Client: How does a nanobody grip a surface where acidic and basic side chains lie among aromatic rings? Burying a charge without a partner is costly. My target is a bacterial DUF4440 domain-containing protein.

Target: MEISRKDRETLERLEQELWDSDIDKERLQELLADDFFEFGRSGRVWYRENTLATTRQKKDTLSPLPELHIRLLDENIAQVTYDSAFSYDGIVEHTHRNSIWSRTTNGWELRFHQGTPFSLPPENQE

Starting nanobody: QVQLQESGGGLVQAGGSLRLSCAASAADISNYDMGWYRQAPGKERAAAAAAIGDDRTYAADSVKGRFTISRDNAKNTVYLQMNSLKPEDTAVYYCAASGPLPRSPRYWGQGTQVTVSS

Co-folded model of the target and the binder:
């Protein structure tokens, strides 16, 4: 099943919005499905209420997101995968990321997000 | 914005104990991973010593069995119980709060000095 260009462009924008430091809590509430949850980098399970309660601040990294891979798992279910790089205290953390979006009558909603940290090989980075 | 205030540091002889406290305001710590980081003399960055998520804890190998992290959500406070202290535990200890997304940054307290004399 191949994703339409319109849906791909929509999902690319929506995934980027999750990383936008300007997104406010009301907008994040609109993007997150009622049963949203995520597996955080620490291994903790974060439920919708937890994610909405944490604060965000502007950072110079990770925007825009490059190299998003988007596929339909079903007519109304899309998977977005990519790698992110985020600088913590001068150390760049690389993370494999996975998002599951579902299409509703009100548009696409995020059902699940997961980040899995990984290490790049030393000195011979591609 | 999450605000964190450490207390309980000081000078202690080797083998002794200290209890650090981190009081939080402007946010409910139950919605964060909480941690204690320490920056030893001459090091550029603080390294994680102990951390607590929902109900799981972590302690670095160098302090495992000696340091215990806990939280009291009703008091919005995180504790670090440090036993069997060694001179190499000398550092500035920082409380930190982390959320699930990378754009939810790690929030830091001002730090509290722990000095362990031989």

Consultant: It has to match shape and charge together. Every structure and binding effect here is a model's prediction, untested by any assay. Numbering is sequential along each chain, without an antibody scheme. Edits are always to the binder, and each variant is compared with the reference, the best design so far.

Client: Are Ser98Asn, Gly99Ser and Pro102Thr, in CDR3, likely to harm binding? Ser98 and Gly99 graze target Trp46, while Pro102 rests against target Trp19, Phe86 and Arg97.

Consultant: Yes, likely very harmful. No reliable pose emerges, so contacts cannot explain the loss.

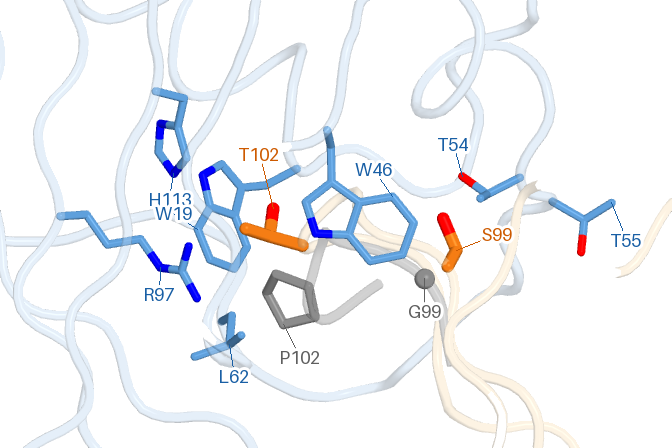
Pro102Thr and Gly99Ser overlaid on the reference pose near target Trp19 and Trp46, with old side chains gray, new ones orange and target residues blue. Only one of the repeated predictions is pictured each time, with dashes for its possible hydrogen bonds; the text follows the consensus of the predictions, so the two can differ.

Client: Do Tyr32Met and Tyr107Gln compromise binding? In CDR1, Tyr32 touches target Thr54 and hydrogen-bonds with Arg44 and Thr55; in CDR3, Tyr107 skims target Thr55 through Gln57.

Consultant: Yes, severely, the model predicts. The pose is uncertain, and either tyrosine could matter.

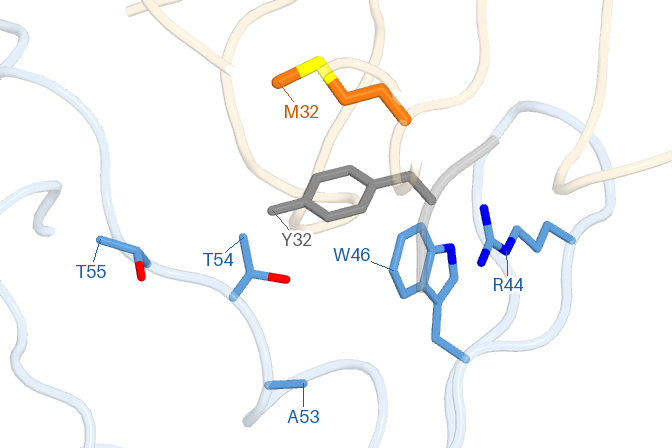
Tyr32Met beside target Arg44, Thr54 and Thr55.

Client: Would Tyr32Arg, Asp33Gln and Tyr107Phe make a stronger or weaker binder? Besides those tyrosines, this replaces CDR1's Asp33, which salt-bridges target Arg44, hydrogen-bonds Ser42 and touches Trp46.

Consultant: Much weaker, by prediction, with no dependable pose. Removing an acid and adding a base near target Arg44 may be unfavorable.

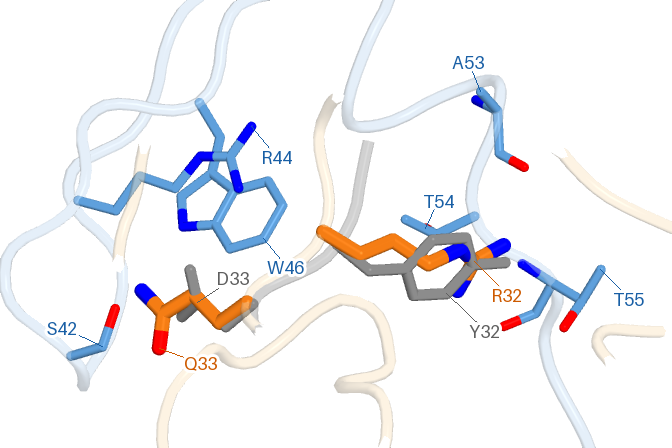
Asp33Gln and Tyr32Arg overlaid on the reference pose near target Ser42, Arg44 and Trp46.

Client: Tell me if Ser104Asp with Pro105Gly compromises binding. In CDR3, Ser104 brushes target Thr54, Thr55 and Tyr88; Pro105 lies against target Arg56, Gln57 and Lys59.

Consultant: It doesn't; predicted binding strengthens, and this becomes the reference. The pose shifts, both new residues hydrogen-bond through their backbones to target Arg41, and Asp104 meets target Trp19 and salt-bridges Arg97, despite nearby Glu38. Glycine's flexibility may help that charge pair form.

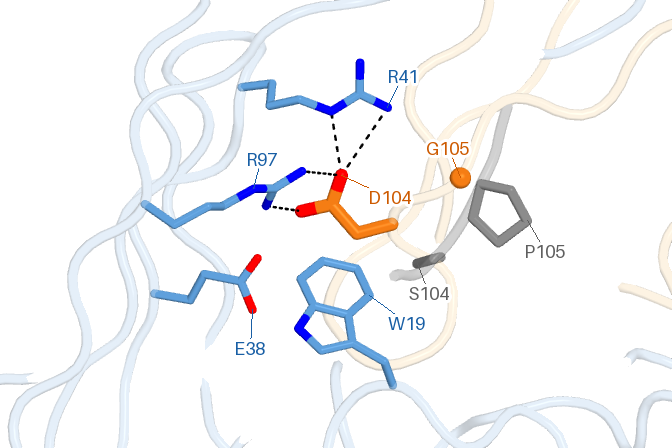
Ser104Asp and Pro105Gly near target Trp19, Arg41 and Arg97, with the old binder overlaid on the new pose.

Client: Which direction does binding move with Leu101Val and Pro102Lys? Leu101 now touches target Trp19 and His113, its backbone bonding to Glu38; Pro102 touches target Ile23.

Consultant: Sharply downward, in the model. In a shifted pose, Val101 keeps only target Trp19, Lys102 meets target Tyr88, and binder Asp104 loses target Trp19 and Arg41. The loop probably seats less well.

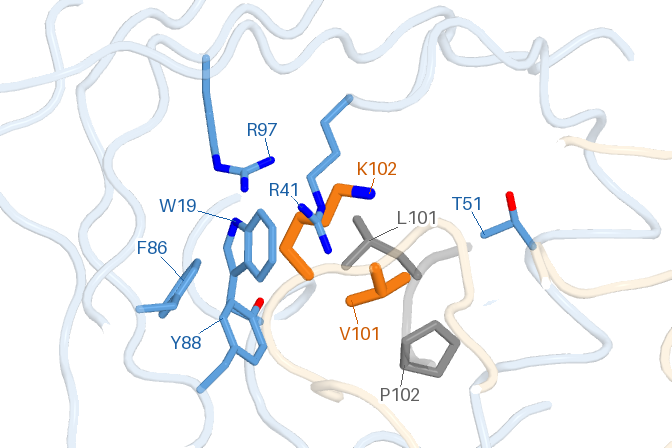
Pro102Lys and Leu101Val near target Trp19 and Tyr88, with the old binder overlaid on the new pose.

Client: True or false: Tyr32Val with Asp33Glu changes binding very little. Tyr32's backbone bonds to target Arg44, and Asp33 holds target Ser42, Arg44 and Trp46.

Consultant: False; predicted binding deteriorates greatly. No trustworthy pose shows why, but keeping the negative charge is not enough here.

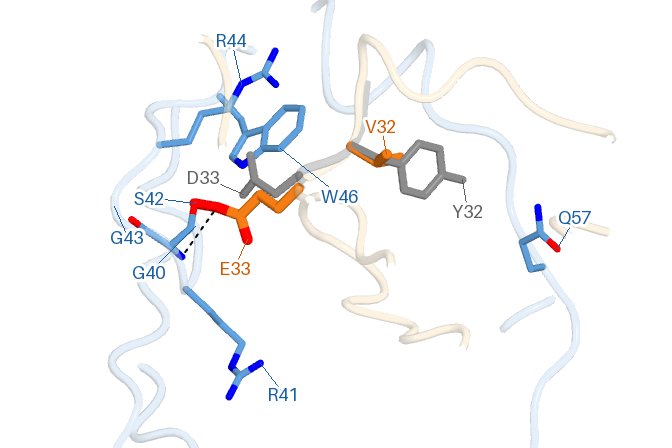
Asp33Glu and Tyr32Val beside target Ser42, Arg44 and Trp46.

Client: Is Asp33Glu likely to be harmful alongside Ser98Thr instead? Asp33 has those same partners, and Ser98 grazes target Arg41 and Trp46.

Consultant: Yes, likely very harmful. Glu33 keeps target Ser42 and Trp46 but loses the Arg44 salt bridge, while Thr98 still makes little contact. The longer acid may misplace its charge, though binder Asp104 also loses contacts.

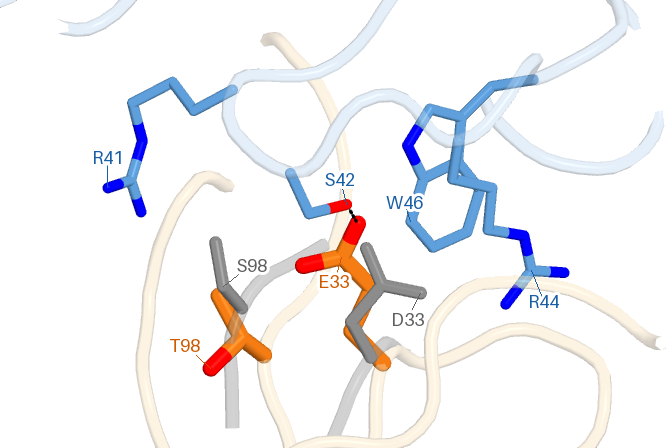
Asp33Glu and Ser98Thr near target Arg41, Ser42, Arg44 and Trp46.

Client: Do Leu101Ala, Pro102Leu and Arg103Met compromise binding? Leu101 touches target Trp19, Glu38 and His113, Pro102 touches target Ile23, and Arg103 contacts target Ser21, Thr55 and Gln57.

Consultant: No, they are a predicted improvement, and all carry forward. The pose shifts, and Leu102 nestles against target Trp19, Phe36, Glu38, Thr51 and His113. Ala101's backbone bonds to target Glu38 and Arg97, while Met103 lies along target Thr51 and Thr54 through Arg56. Burying leucine among rings plausibly helps, though no edit is isolated.

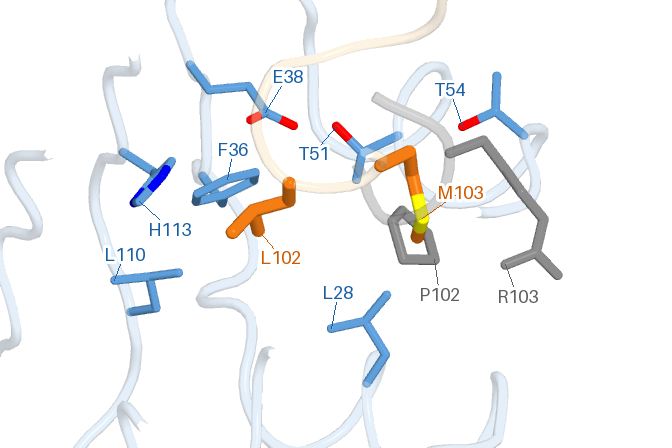
Pro102Leu and Arg103Met near target Phe36, Thr51 and His113, with the old binder overlaid on the new pose.

Client: Would you call Gly99His with Tyr107Phe stronger or weaker? Gly99 skims target Trp46; Tyr107 now hydrogen-bonds with target Thr55, Arg56 and Gln57.

Consultant: Weaker, as modelled. His99 gains contact with target Trp46 and Thr54, but Phe107 merely leans on target Gln57. The missing hydroxyl probably accounts for the lost hydrogen bonds.

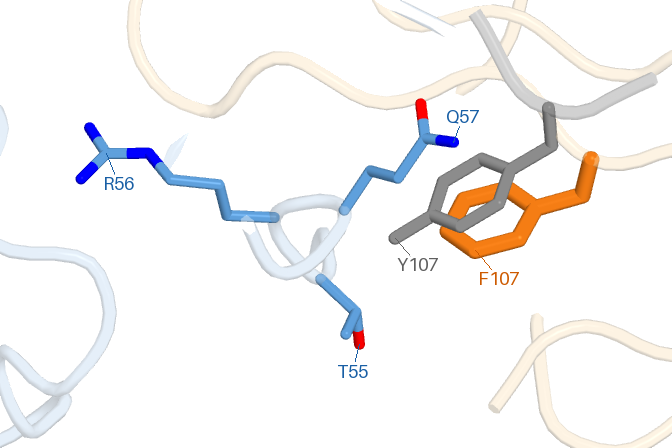
Tyr107Phe beside target Thr55, Arg56 and Gln57.

Client: Tell me if Gly99Met with Arg106Thr compromises binding. Gly99 is by target Trp46; Arg106 presses against like-charged target Arg41, its backbone bonding to Gln57.

Consultant: Yes, predicted binding is compromised. Thr106 trades the repulsion for a hydrogen bond to target Arg41, yet Met99 finds little to hold and binder Met103 loses target Thr54. Bulk at position 99 may disturb the loop.

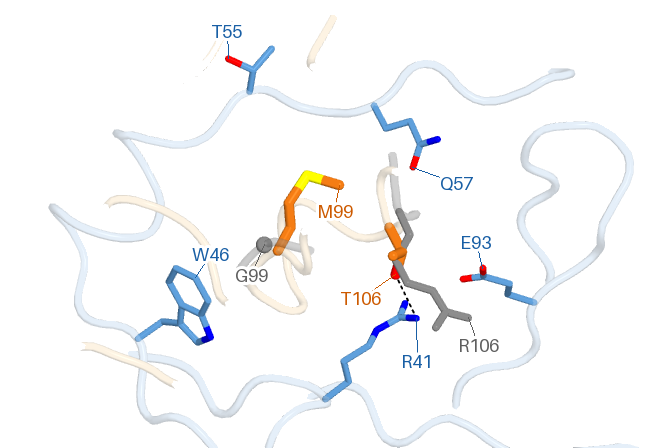
Arg106Thr and Gly99Met near target Arg41, Trp46 and Gln57.

Client: Which way does binding move with Ser98Arg and Pro100Gly? Ser98 hardly reaches target Arg41 and Trp46; Pro100 sits against target Glu38, Trp46, Thr51 and Thr54.

Consultant: Upward, by prediction, making this the reference. Arg98 salt-bridges target Glu93, although close to Arg41. Gly100 gives up most of proline's packing, while binder Ser30 and Asn31 gain hydrogen bonds. The charge pair, a freer backbone or both may outweigh that loss.

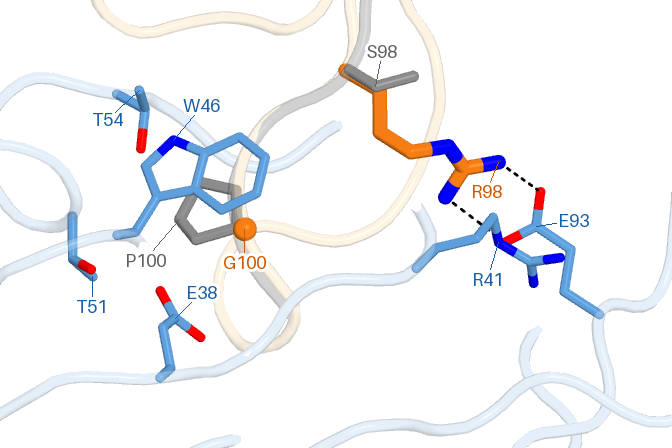
Pro100Gly and Ser98Arg near target Arg41, Trp46 and Glu93.

Client: True or false: Asp33Tyr with Ile52Tyr changes binding very little. Asp33 still pairs with target Arg44, and Ile52, in CDR2, touches target Ser42.

Consultant: False; computed binding deteriorates badly. Tyr33 contacts target Arg41, Ser42 and Trp46, and Tyr52 contacts target Ser42 and Arg44, but these apparently cannot replace the salt bridge.

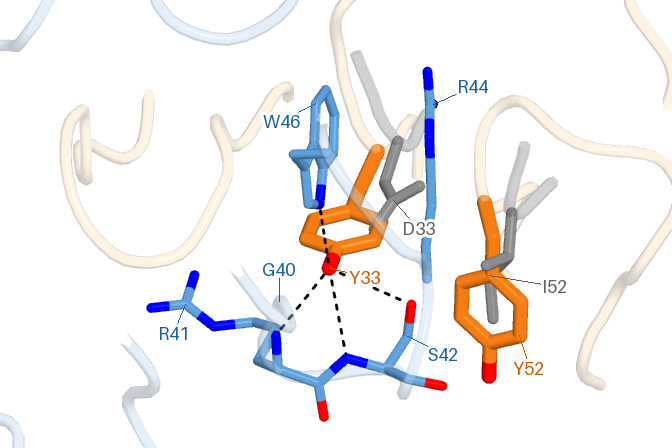
Asp33Tyr and Ile52Tyr beside target Arg41, Ser42 and Arg44.

Client: Are Arg98Ser and Gly105Asn likely to be harmful? Arg98 pairs with target Glu93, and Gly105 brushes target Gln57, Tyr88 and Glu93.

Consultant: Yes, likely very harmful. Asn105 hydrogen-bonds with target Thr54 and Thr55, but Ser98 has no salt bridge, and binder Leu102 exchanges target Trp19 and Glu38 for other neighbors. Either lost charge or lost flexibility could be responsible.

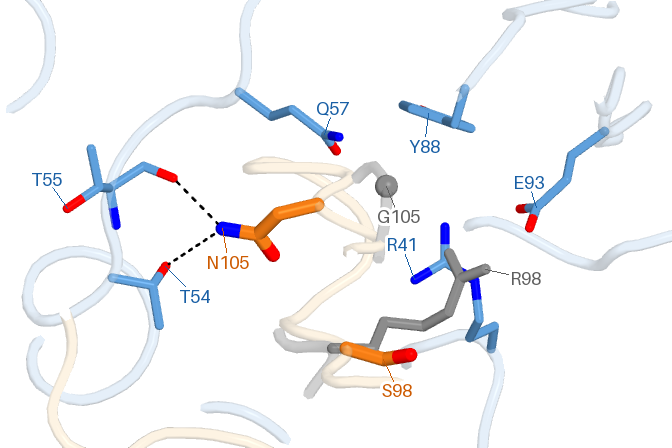
Gly105Asn and Arg98Ser near target Thr54, Thr55 and Glu93.

Client: Do Arg56Lys and Leu102Gly compromise binding? The binder's own Arg56, in CDR2, grazes target Ser42 through Arg44; Leu102 sits among target Trp19, Phe36, Glu38 and His113.

Consultant: Yes, heavily, according to the model. No convincing pose remains; leaving that aromatic pocket empty seems a likelier cause than the conservative CDR2 edit.

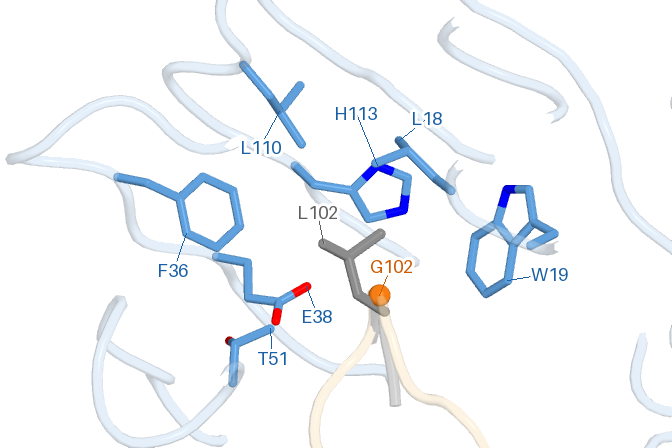
Leu102Gly amid target Trp19, Phe36 and His113.

Client: Would Arg56Tyr with Gly99Arg give a stronger or weaker binder? Both old residues make only glancing contact, Arg56 around target Ser42 and Gly99 with target Trp46.

Consultant: Weaker is the prediction. Tyr56 has no lasting partner, while Arg99 salt-bridges target Glu38 and hydrogen-bonds Thr51 and Thr54. Binder Asn31, Tyr32 and Asp33 each lose a contact, so arginine's gains may come at CDR1's expense.

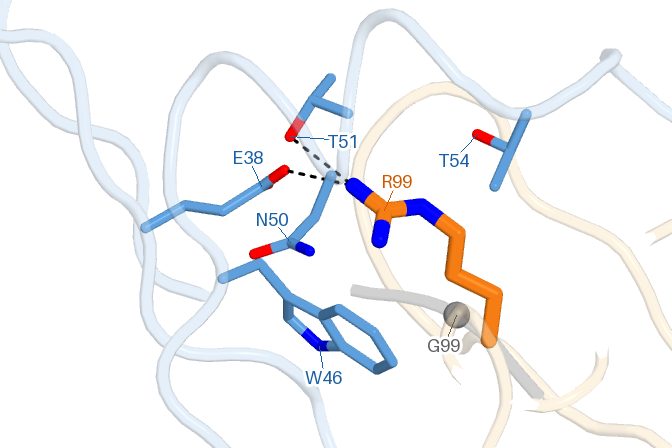
Gly99Arg near target Glu38, Trp46, Thr51 and Thr54.

Client: Tell me if Gly53Glu with Ala101Met compromises binding. Gly53, in CDR2, skims target Arg44; Ala101's backbone bonds to target Glu38 and Arg97.

Consultant: Yes, expected binding is badly compromised. Glu53 touches target Ser42 without forming a salt bridge. Met101 reaches target Gly40, Arg41 and Gly115 but loses the Arg97 bond. An unpaired acid or the extra bulk may be the cost.

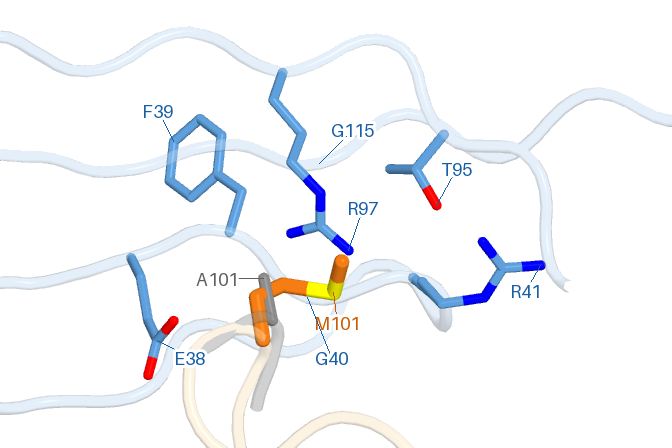
Ala101Met near target Glu38, Gly40, Arg41 and Arg97.

Client: Which design is best overall?

Consultant: The one carrying Ser98Arg, Pro100Gly, Leu101Ala, Pro102Leu, Arg103Met, Ser104Asp and Pro105Gly. It is predicted to bind far better than the start, with a confidently modelled interface.

Final nanobody: QVQLQESGGGLVQAGGSLRLSCAASAADISNYDMGWYRQAPGKERAAAAAAIGDDRTYAADSVKGRFTISRDNAKNTVYLQMNSLKPEDTAVYYCAARGGALMDGRYWGQGTQVTVSS

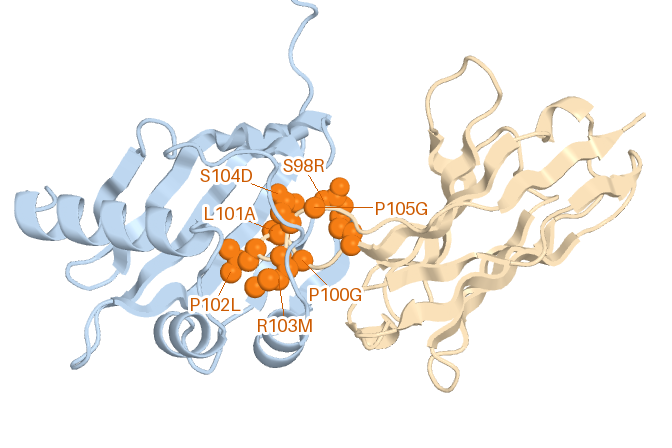
The whole final complex, with the target pale blue, the binder pale orange and side chains that differ from the start as orange spheres.

Client: What does this target want from a binder?

Consultant: Edits always came in groups, so individual preferences are inferences. In CDR1, the predictions favor a short acid, Asp33, against target Ser42 and Arg44, with binder Tyr32 beside it. In CDR3, they favor hydrophobic Leu102 among target Trp19, Phe36 and His113, with binder Met103 and the hydroxyl-bearing Tyr107 near target Thr55. Charges do best with partners: binder Arg98 and Arg106 with target Glu93, and binder Asp104 with target Arg97.

Between these anchors, the predictions favor small binder residues: alanine at 101 and glycine at 99, 100 and 105. They argue against replacing binder Asp33, even with glutamate, putting a polar residue or glycine at 102, or enlarging 99 simply to add contacts.